Interviewer: The target is NADH dehydrogenase subunit E from Rhodobacterales, possibly just one domain of it: MKKIAFACAALGMTAACVMPPKDVTQQDLEQFDAAVASIGCDLVGESDYLPVELQTGLTREKLLEVASYKVSTDEAVSLENGGVRLVTGVCTPKEV

The starting binder is a nanobody, numbered sequentially along its chain: QVQLVESGGGVVQTGDSLMLSCTVSGHTSNIDAYGWFRQTPRKQREFVAAIRRDSPETIYGNSVKGRFTVSRDNAKNMVYLRMNSLKPEDTAVYFCAVKQPPSSGSNSSYRPVYWGQGTQVTVSS

Computed backbone of the complex, before any changes:
């Protein structure tokens, strides 16, 4: 059974439902999380992007789309320097 | 299409140095980057080091920066990891990986990535 990204919104009247990036599977999303965790949970620049690309096989463009998707689902937060910090799984903050 | 074999692992003492090698064979004319990663049974995979095929710039994980050096020999299609000042915390199976650029005309979300089978490094205290 393939992982299915369920689109909640047909007409734009929906609350907070977002779609995963095109052609990105649930396995890709899980591998993204593991990869970002392997480098310390922040994805900011080239020194972070290449290790994640090597682990996931995602293109740079798709990787950035996944990062944006994770922010939109509150699984990551935007950083002031233009990157993101994962906040789920092993990257979950110890306290609020 | 690409095969990777790691070598050079073994049992060493705290403070020792060790050099790992990764031999890349098969369709190697199209390698973009090399990486080293490590895994213990009880922890998630950890990024160790990366280097692009056509750039001298190197990238290191925080726990190994200053102690490990990644390098490559493009003529031999080999990538190396020199590990200095080894600690028991460095004990793991070490894997190399390679990334290839996209195929011509491809609209894929993916780049080919290949992994070796790993080599064990054990650092005794």
């Amino acid at each position: 059974m393939k992982k299915i990204a369920f689109a909640c919104a047909a007409l734009g009247m929906t609350a907070a439902c977002v779609m995963p990036p095109k052609d990105v599977t649930q396995q890709d999303l899980e591998q993204f999380d593991a990869a970002v965790a392997s480098i310390g949970c922040d994805l900011v620049g080239e020194s972070d992007y290449l290790p994640v690309e090597l682990q996931t096989g995602l293109t740079r463009e798709k990787l950035l789309e996944v990062a944006s998707y994770k922010v939109s689902t509150d699984e990551a937060v935007s950083l002031e320097n233009g990157g993101v910090r994962l906040v789920t799984g092993v990257c979950t903050p110890k306290e609020v | 299409q690409v095969q990777l074999v790691e070598s050079g692992g073994g049992v060493v003492q705290t403070g020792d140095s060790l050099m790992l090698s990764c031999t890349v064979s098969g369709h190697t004319s199209n390698i973009d980057a090399y990486g080293w990663f490590r895994q213990t049974p009880r922890k998630q995979r950890e990024f160790v080091a990366a280097i692009r095929r056509d750039s001298p710039e190197t990238i290191y994980g925080n726990s190994v920066k200053g102690r490990f050096t990644v390098s490559r020999d493009n003529a031999k299609n080999m990538v190396y990891l020199r590990m200095n000042s080894l600690k028991p915390e460095d004990t793991a199976v070490y894997f190399c990986a390679v990334k290839q650029p996209p195929s011509s005309g491809s609209n894929s979300s993916y780049r080919p990535v290949y992994w070796g089978q790993g080599t064990q490094v054990t650092v005794s205290s």

Designer: All structures and effects on binding described here are computed predictions, not laboratory measurements.

Interviewer: The first mutant is Ile59Thr, in the binder's CDR2. The isoleucine rests against target Ser47 and Leu50.

Designer: It is predicted to bind worse. Threonine keeps target Ser47 and reaches Pro51 but loses Leu50, probably being too small and polar to cover that leucine.

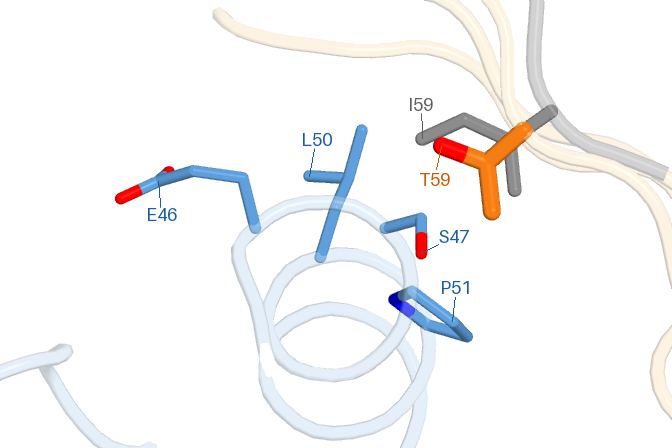
Ile59Thr with target Ser47, Leu50 and Pro51; in close-ups the old side chain is gray, the new one orange and the target blue. Dashes in these pictures mark polar contacts in a single prediction; only those that persist from model to model count as bonds in the text.

Interviewer: What about Arg52Tyr, also in CDR2? The arginine forms a salt bridge with target Glu46, touches Leu50 and lies near the like-charged Arg60.

Designer: The modelled interface is about as good as before. Tyrosine hydrogen-bonds to target Glu46 and still touches Leu50, so the positive charge seems dispensable. The working design keeps arginine.

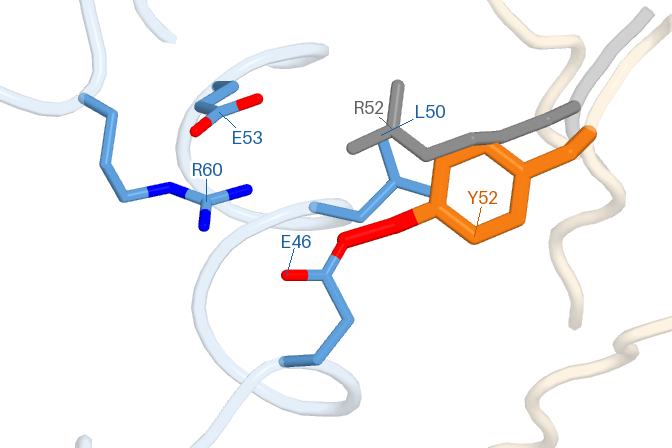
Arg52Tyr with target Glu46, Leu50 and Arg60.

Interviewer: Suppose Ile59Ala shortens the side chain on target Ser47 and Leu50, while Ser108Tyr replaces a CDR3 serine that grazes target Thr59.

Designer: The pair is predicted to destabilize the complex. Alanine retains only target Ser47, the tyrosine just brushes Asp23, and nearby salt bridges rearrange. Losing Leu50 echoes the threonine mutant, though either mutation could be responsible.

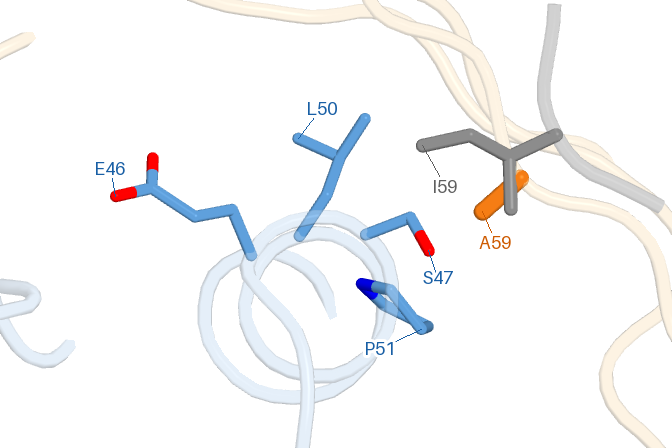
Ile59Ala with target Ser47, Leu50 and Pro51.

Interviewer: In CDR1, Ala33Leu enlarges a residue that sits against target Leu50.

Designer: The modelled interface deteriorates sharply. Leucine touches target Leu50 and Leu54, but the binder's framework loses hydrogen bonds from Arg45 to target Gln55 and from Phe47 to target Ser38. The added bulk probably pushes the framework out of place.

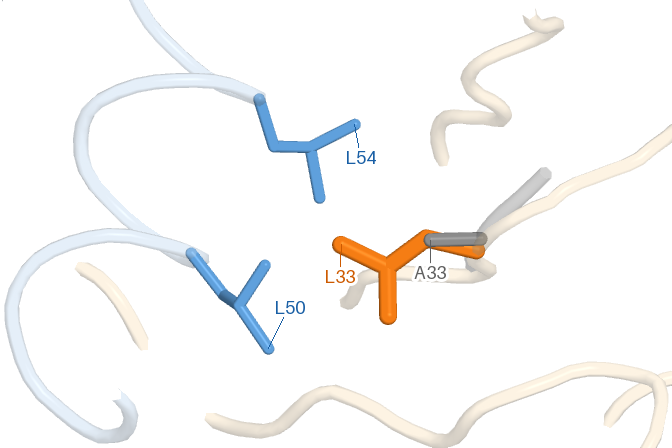
Ala33Leu with target Leu50 and Leu54.

Interviewer: And Asp32Tyr next door, where the aspartate has no lasting contact with the target?

Designer: It is predicted to be tolerated, without gain, and is left out. Tyrosine hydrogen-bonds to target Glu53, while binder Lys99 trades its salt bridge with that glutamate for hydrogen bonds to the target backbone. The changes may cancel.

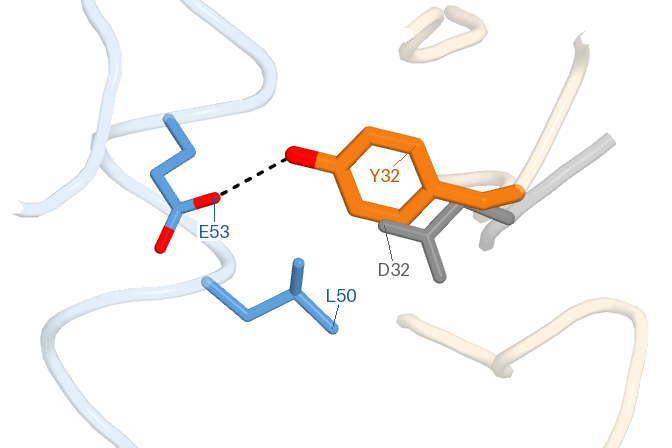
Asp32Tyr with target Leu50 and Glu53.

Interviewer: Take Lys99Leu with Ser109Pro, in CDR3. The lysine pairs with target Glu53; the serine bonds backbone to backbone with target Thr59 and touches Lys62.

Designer: Together they are predicted to be severely damaging, and no reliable binding arrangement emerges. Leucine cannot form a salt bridge, and proline restricts the backbone and lacks an amide hydrogen. Either could matter.

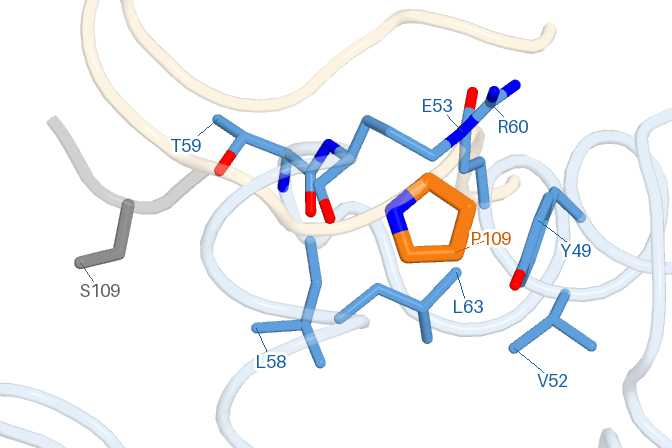
Ser109Pro, laid onto the earlier design's pose, with target Thr59, Arg60 and Leu63.

Interviewer: How does Ser109Asp fare alone, at that same contact with target Thr59 and Lys62?

Designer: It is predicted to be harmless but no help, so serine stays. Aspartate makes no steady target contact, while binder Lys99 gains one with target Leu54. The serine's contacts appear expendable.

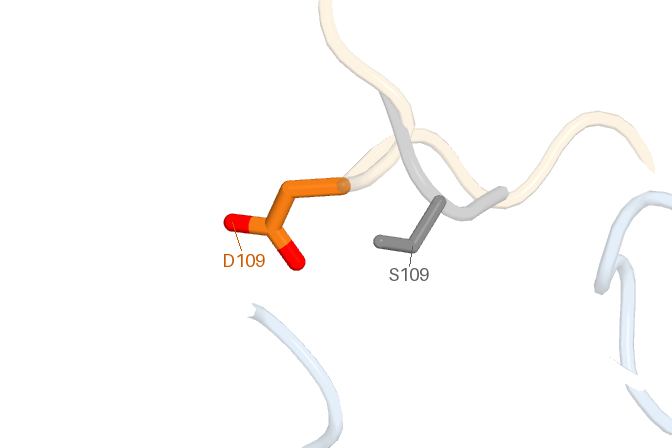
Ser109Asp, with the old binder laid onto the new pose and no target residue close enough to draw.

Interviewer: Gly35Asn adds a side chain in CDR1, where glycine only skims target Leu54.

Designer: That is predicted to destabilize the complex greatly. Asparagine presses on target Leu54, and the framework hydrogen bonds to target Gln55 and Ser38 vanish. As with Ala33Leu, there seems to be too little room.

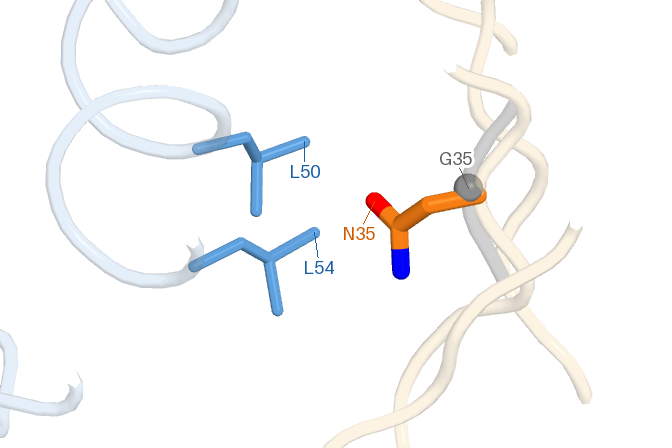
Gly35Asn, with the old binder laid onto the new pose, near target Leu50 and Leu54.

Interviewer: Back in CDR3, consider Arg111Ala. The arginine lies against target Thr59, and its backbone hydrogen-bonds to that of target Gly57.

Designer: This mutant is predicted to bind better and becomes the working design. The backbone bond survives, binder Lys99 gains contact with target Leu54, and binder Val113 with target Gly57. Removing the long side chain may let the loop settle closer.

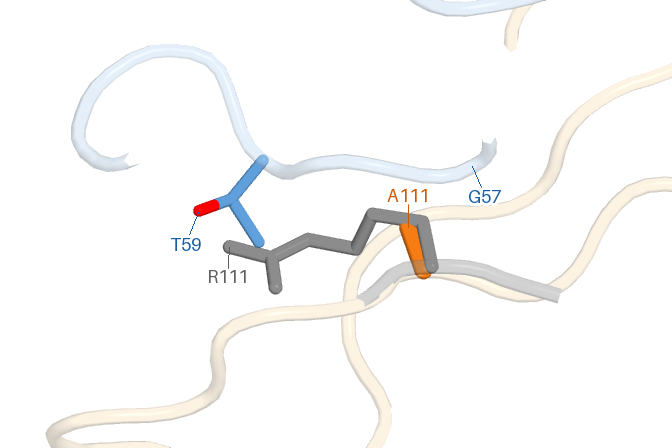
Arg111Ala with target Gly57 and Thr59.

Interviewer: On that background come Ala97Ile and Tyr110Ser, both in CDR3. The alanine grazes target Leu54; the tyrosine hydrogen-bonds to target Asp28 and the Asp23 backbone, and touches Leu58.

Designer: The combination is predicted to be very harmful. Serine loses those hydrogen bonds, and isoleucine meets target Leu54 while binder Lys99 and Val113 lose it. Lost anchoring, crowding or both could explain this.

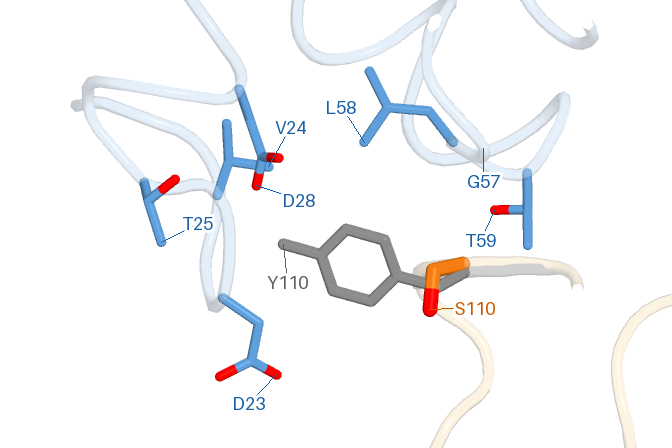
Tyr110Ser with target Asp23, Asp28 and Leu58.

Interviewer: What does Asp32Tyr do with Ala111 in place? The aspartate still has no steady partner.

Designer: Predicted binding hardly moves, and aspartate stays. Tyrosine again bonds to target Glu53, apparently diverting binder Lys99 to the target backbone, and CDR3 loses hydrogen bonds to target Thr59 and Asp23.

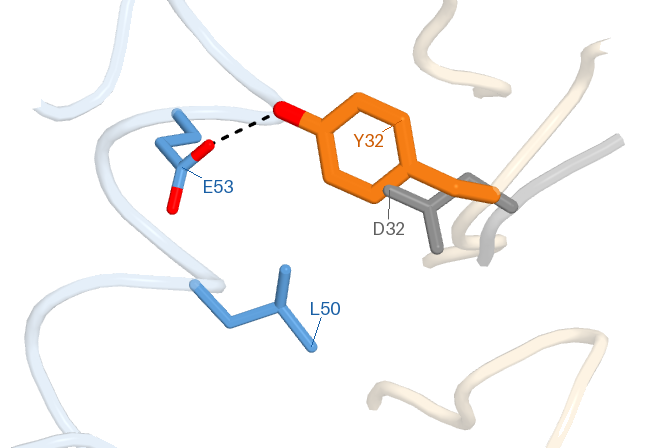
Asp32Tyr with target Leu50 and Glu53.

Interviewer: And Arg52Tyr on this background, replacing the arginine beside target Glu46, Leu50 and Arg60?

Designer: Here the modelled interface deteriorates. Tyrosine touches target Leu50 but makes no bond to Glu46. That alone may not explain the drop, but a mutation's effect evidently can depend on the rest of the binder.

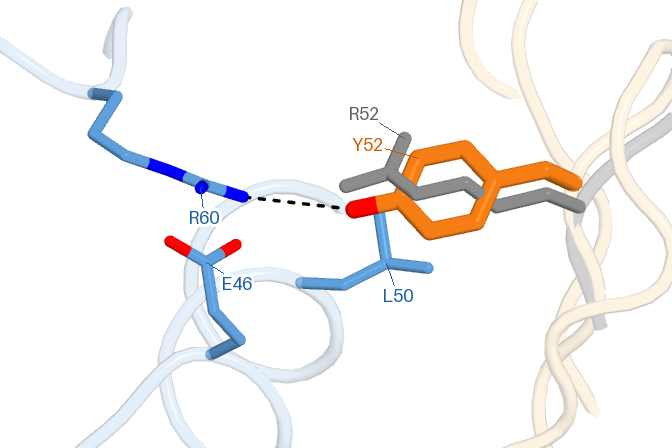
Arg52Tyr with target Glu46, Leu50 and Arg60.

Interviewer: Ala111Pro changes the residue whose backbone bonds to target Gly57.

Designer: It is predicted to bind far worse. Proline touches target Leu58 and Thr59, but the Gly57 bond disappears and neighbouring loop contacts loosen. Arginine and alanine both offer an amide hydrogen, which proline lacks, so the backbone probably matters most here.

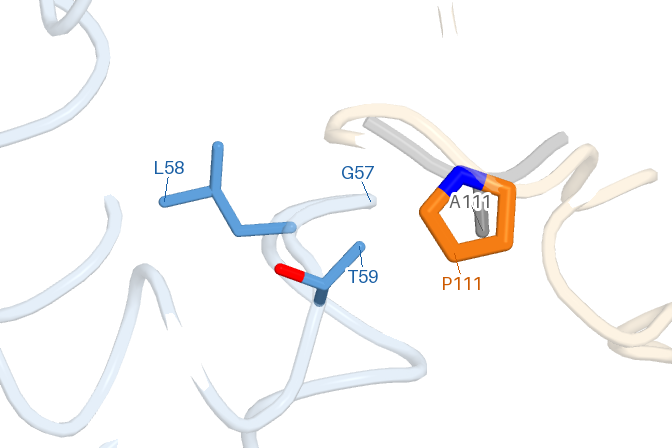
Ala111Pro with target Gly57, Leu58 and Thr59.

Interviewer: What of Gly35Lys, at the glycine just within reach of target Leu54?

Designer: It is predicted to be highly damaging, and the binder finds no dependable placement. A long, charged side chain presumably cannot fit against that leucine.

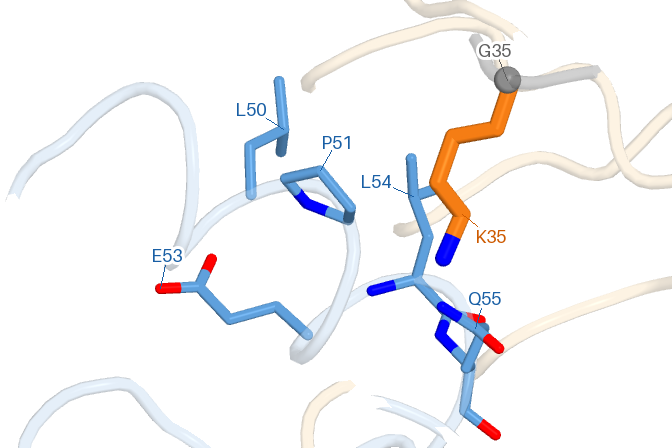
Gly35Lys, laid onto the earlier design's pose, with target Leu50, Glu53 and Leu54.

Interviewer: And Gly35Arg, in the same spot by target Leu54?

Designer: Again the modelled interface deteriorates badly. Arginine forms a salt bridge with target Glu53, bonds to the Leu50 backbone and touches Leu54, yet binder Arg45 loses target Gln55 and binder Gln44 loses target Val90. The new contacts seem to come at the price of displacing the framework.

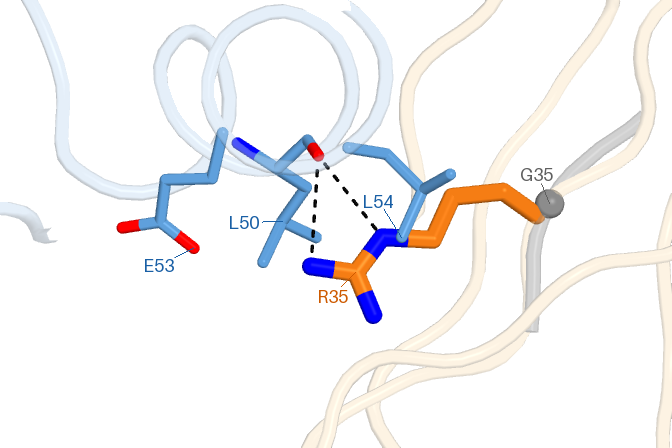
Gly35Arg with target Leu50, Glu53 and Leu54.

Interviewer: Arg52Gln comes paired with Ser109Gly. The arginine engages target Glu46 and Leu50, and the serine target Thr59 and Lys62.

Designer: They are predicted to be tolerated, with no advantage, and neither is kept. Glutamine only brushes target Leu50, while glycine preserves the backbone bond to target Thr59. Unless the effects offset each other, neither original side chain is essential, so a lost Glu46 contact would not account for the drop with Tyr52.

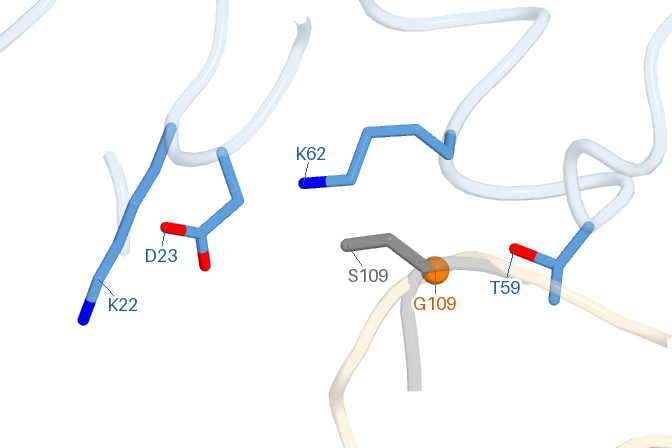
Ser109Gly with target Asp23, Thr59 and Lys62.

Interviewer: Tyr34Ser removes a CDR1 ring from a residue with only a glancing contact to target Leu54.

Designer: Predicted binding is essentially unchanged, and tyrosine stays. Serine makes the same faint contact, suggesting the ring contributes little to the interface.

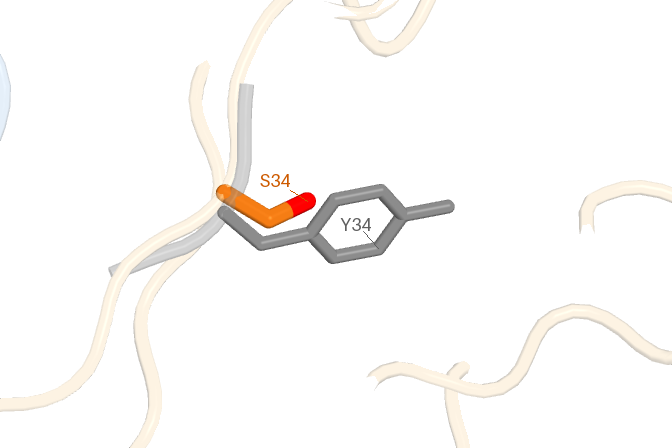
Tyr34Ser, with no target residue close enough to draw.

Interviewer: Now Tyr110Arg with Val113Tyr, in CDR3. The tyrosine engages target Asp23, Asp28 and Leu58; the valine touches target Leu54 and Gly57.

Designer: The pair is predicted to be advantageous and joins the working design. Arginine keeps the bond to the target's Asp23 backbone and forms a salt bridge with Asp28. The new tyrosine spreads over target Gln55, Thr56 and Gly57, and binder Trp115 gains a hydrogen bond to the target's Leu54 backbone. Charge pairing and broader coverage may both help, but their shares cannot be separated.

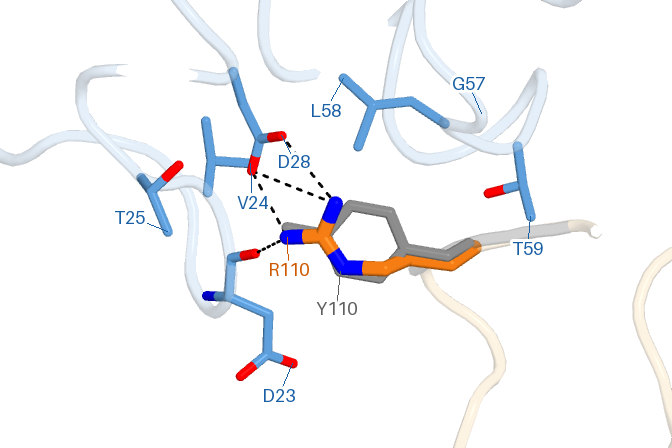
Tyr110Arg with target Asp23, Asp28 and Leu58.

Interviewer: Which design is best overall?

Designer: The one with Tyr110Arg, Arg111Ala and Val113Tyr. It is predicted to bind far better than the starting nanobody, with a confidently modelled interface: QVQLVESGGGVVQTGDSLMLSCTVSGHTSNIDAYGWFRQTPRKQREFVAAIRRDSPETIYGNSVKGRFTVSRDNAKNMVYLRMNSLKPEDTAVYFCAVKQPPSSGSNSSRAPYYWGQGTQVTVSS

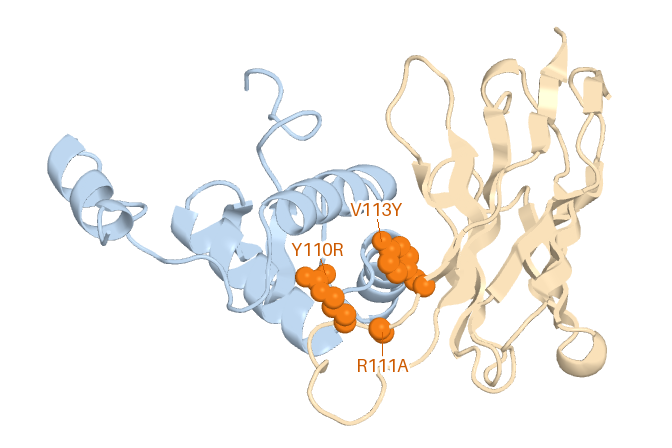
The final complex, with the target pale blue, the binder pale orange and the side chains that differ from the start as orange spheres.

Interviewer: So what does this target want from a binder?

Designer: The predictions favor a close fit over target Leu50, Leu54 and Gln55. On the binder, that means glycine at 35, a small residue at 33 and a hydrophobic one such as isoleucine at 59. These accompany a framework in which Phe37 and Trp115 meet the target, Arg45 bonds to target Gln55 and the Phe47 backbone to target Ser38.

In CDR3, they favor a small residue at 111 with its backbone free to bond to target Gly57. The best model combines this with arginine at 110 facing target Asp28 and tyrosine at 113 across target Gln55 to Gly57, and retains Lys99 against target Glu53. Binder positions 32, 34 and 109 accept some change without gain, while 52 depends on context.

They argue against proline at 111 and added bulk at 33 or 35, where new local contacts come with the loss of established hydrogen bonds.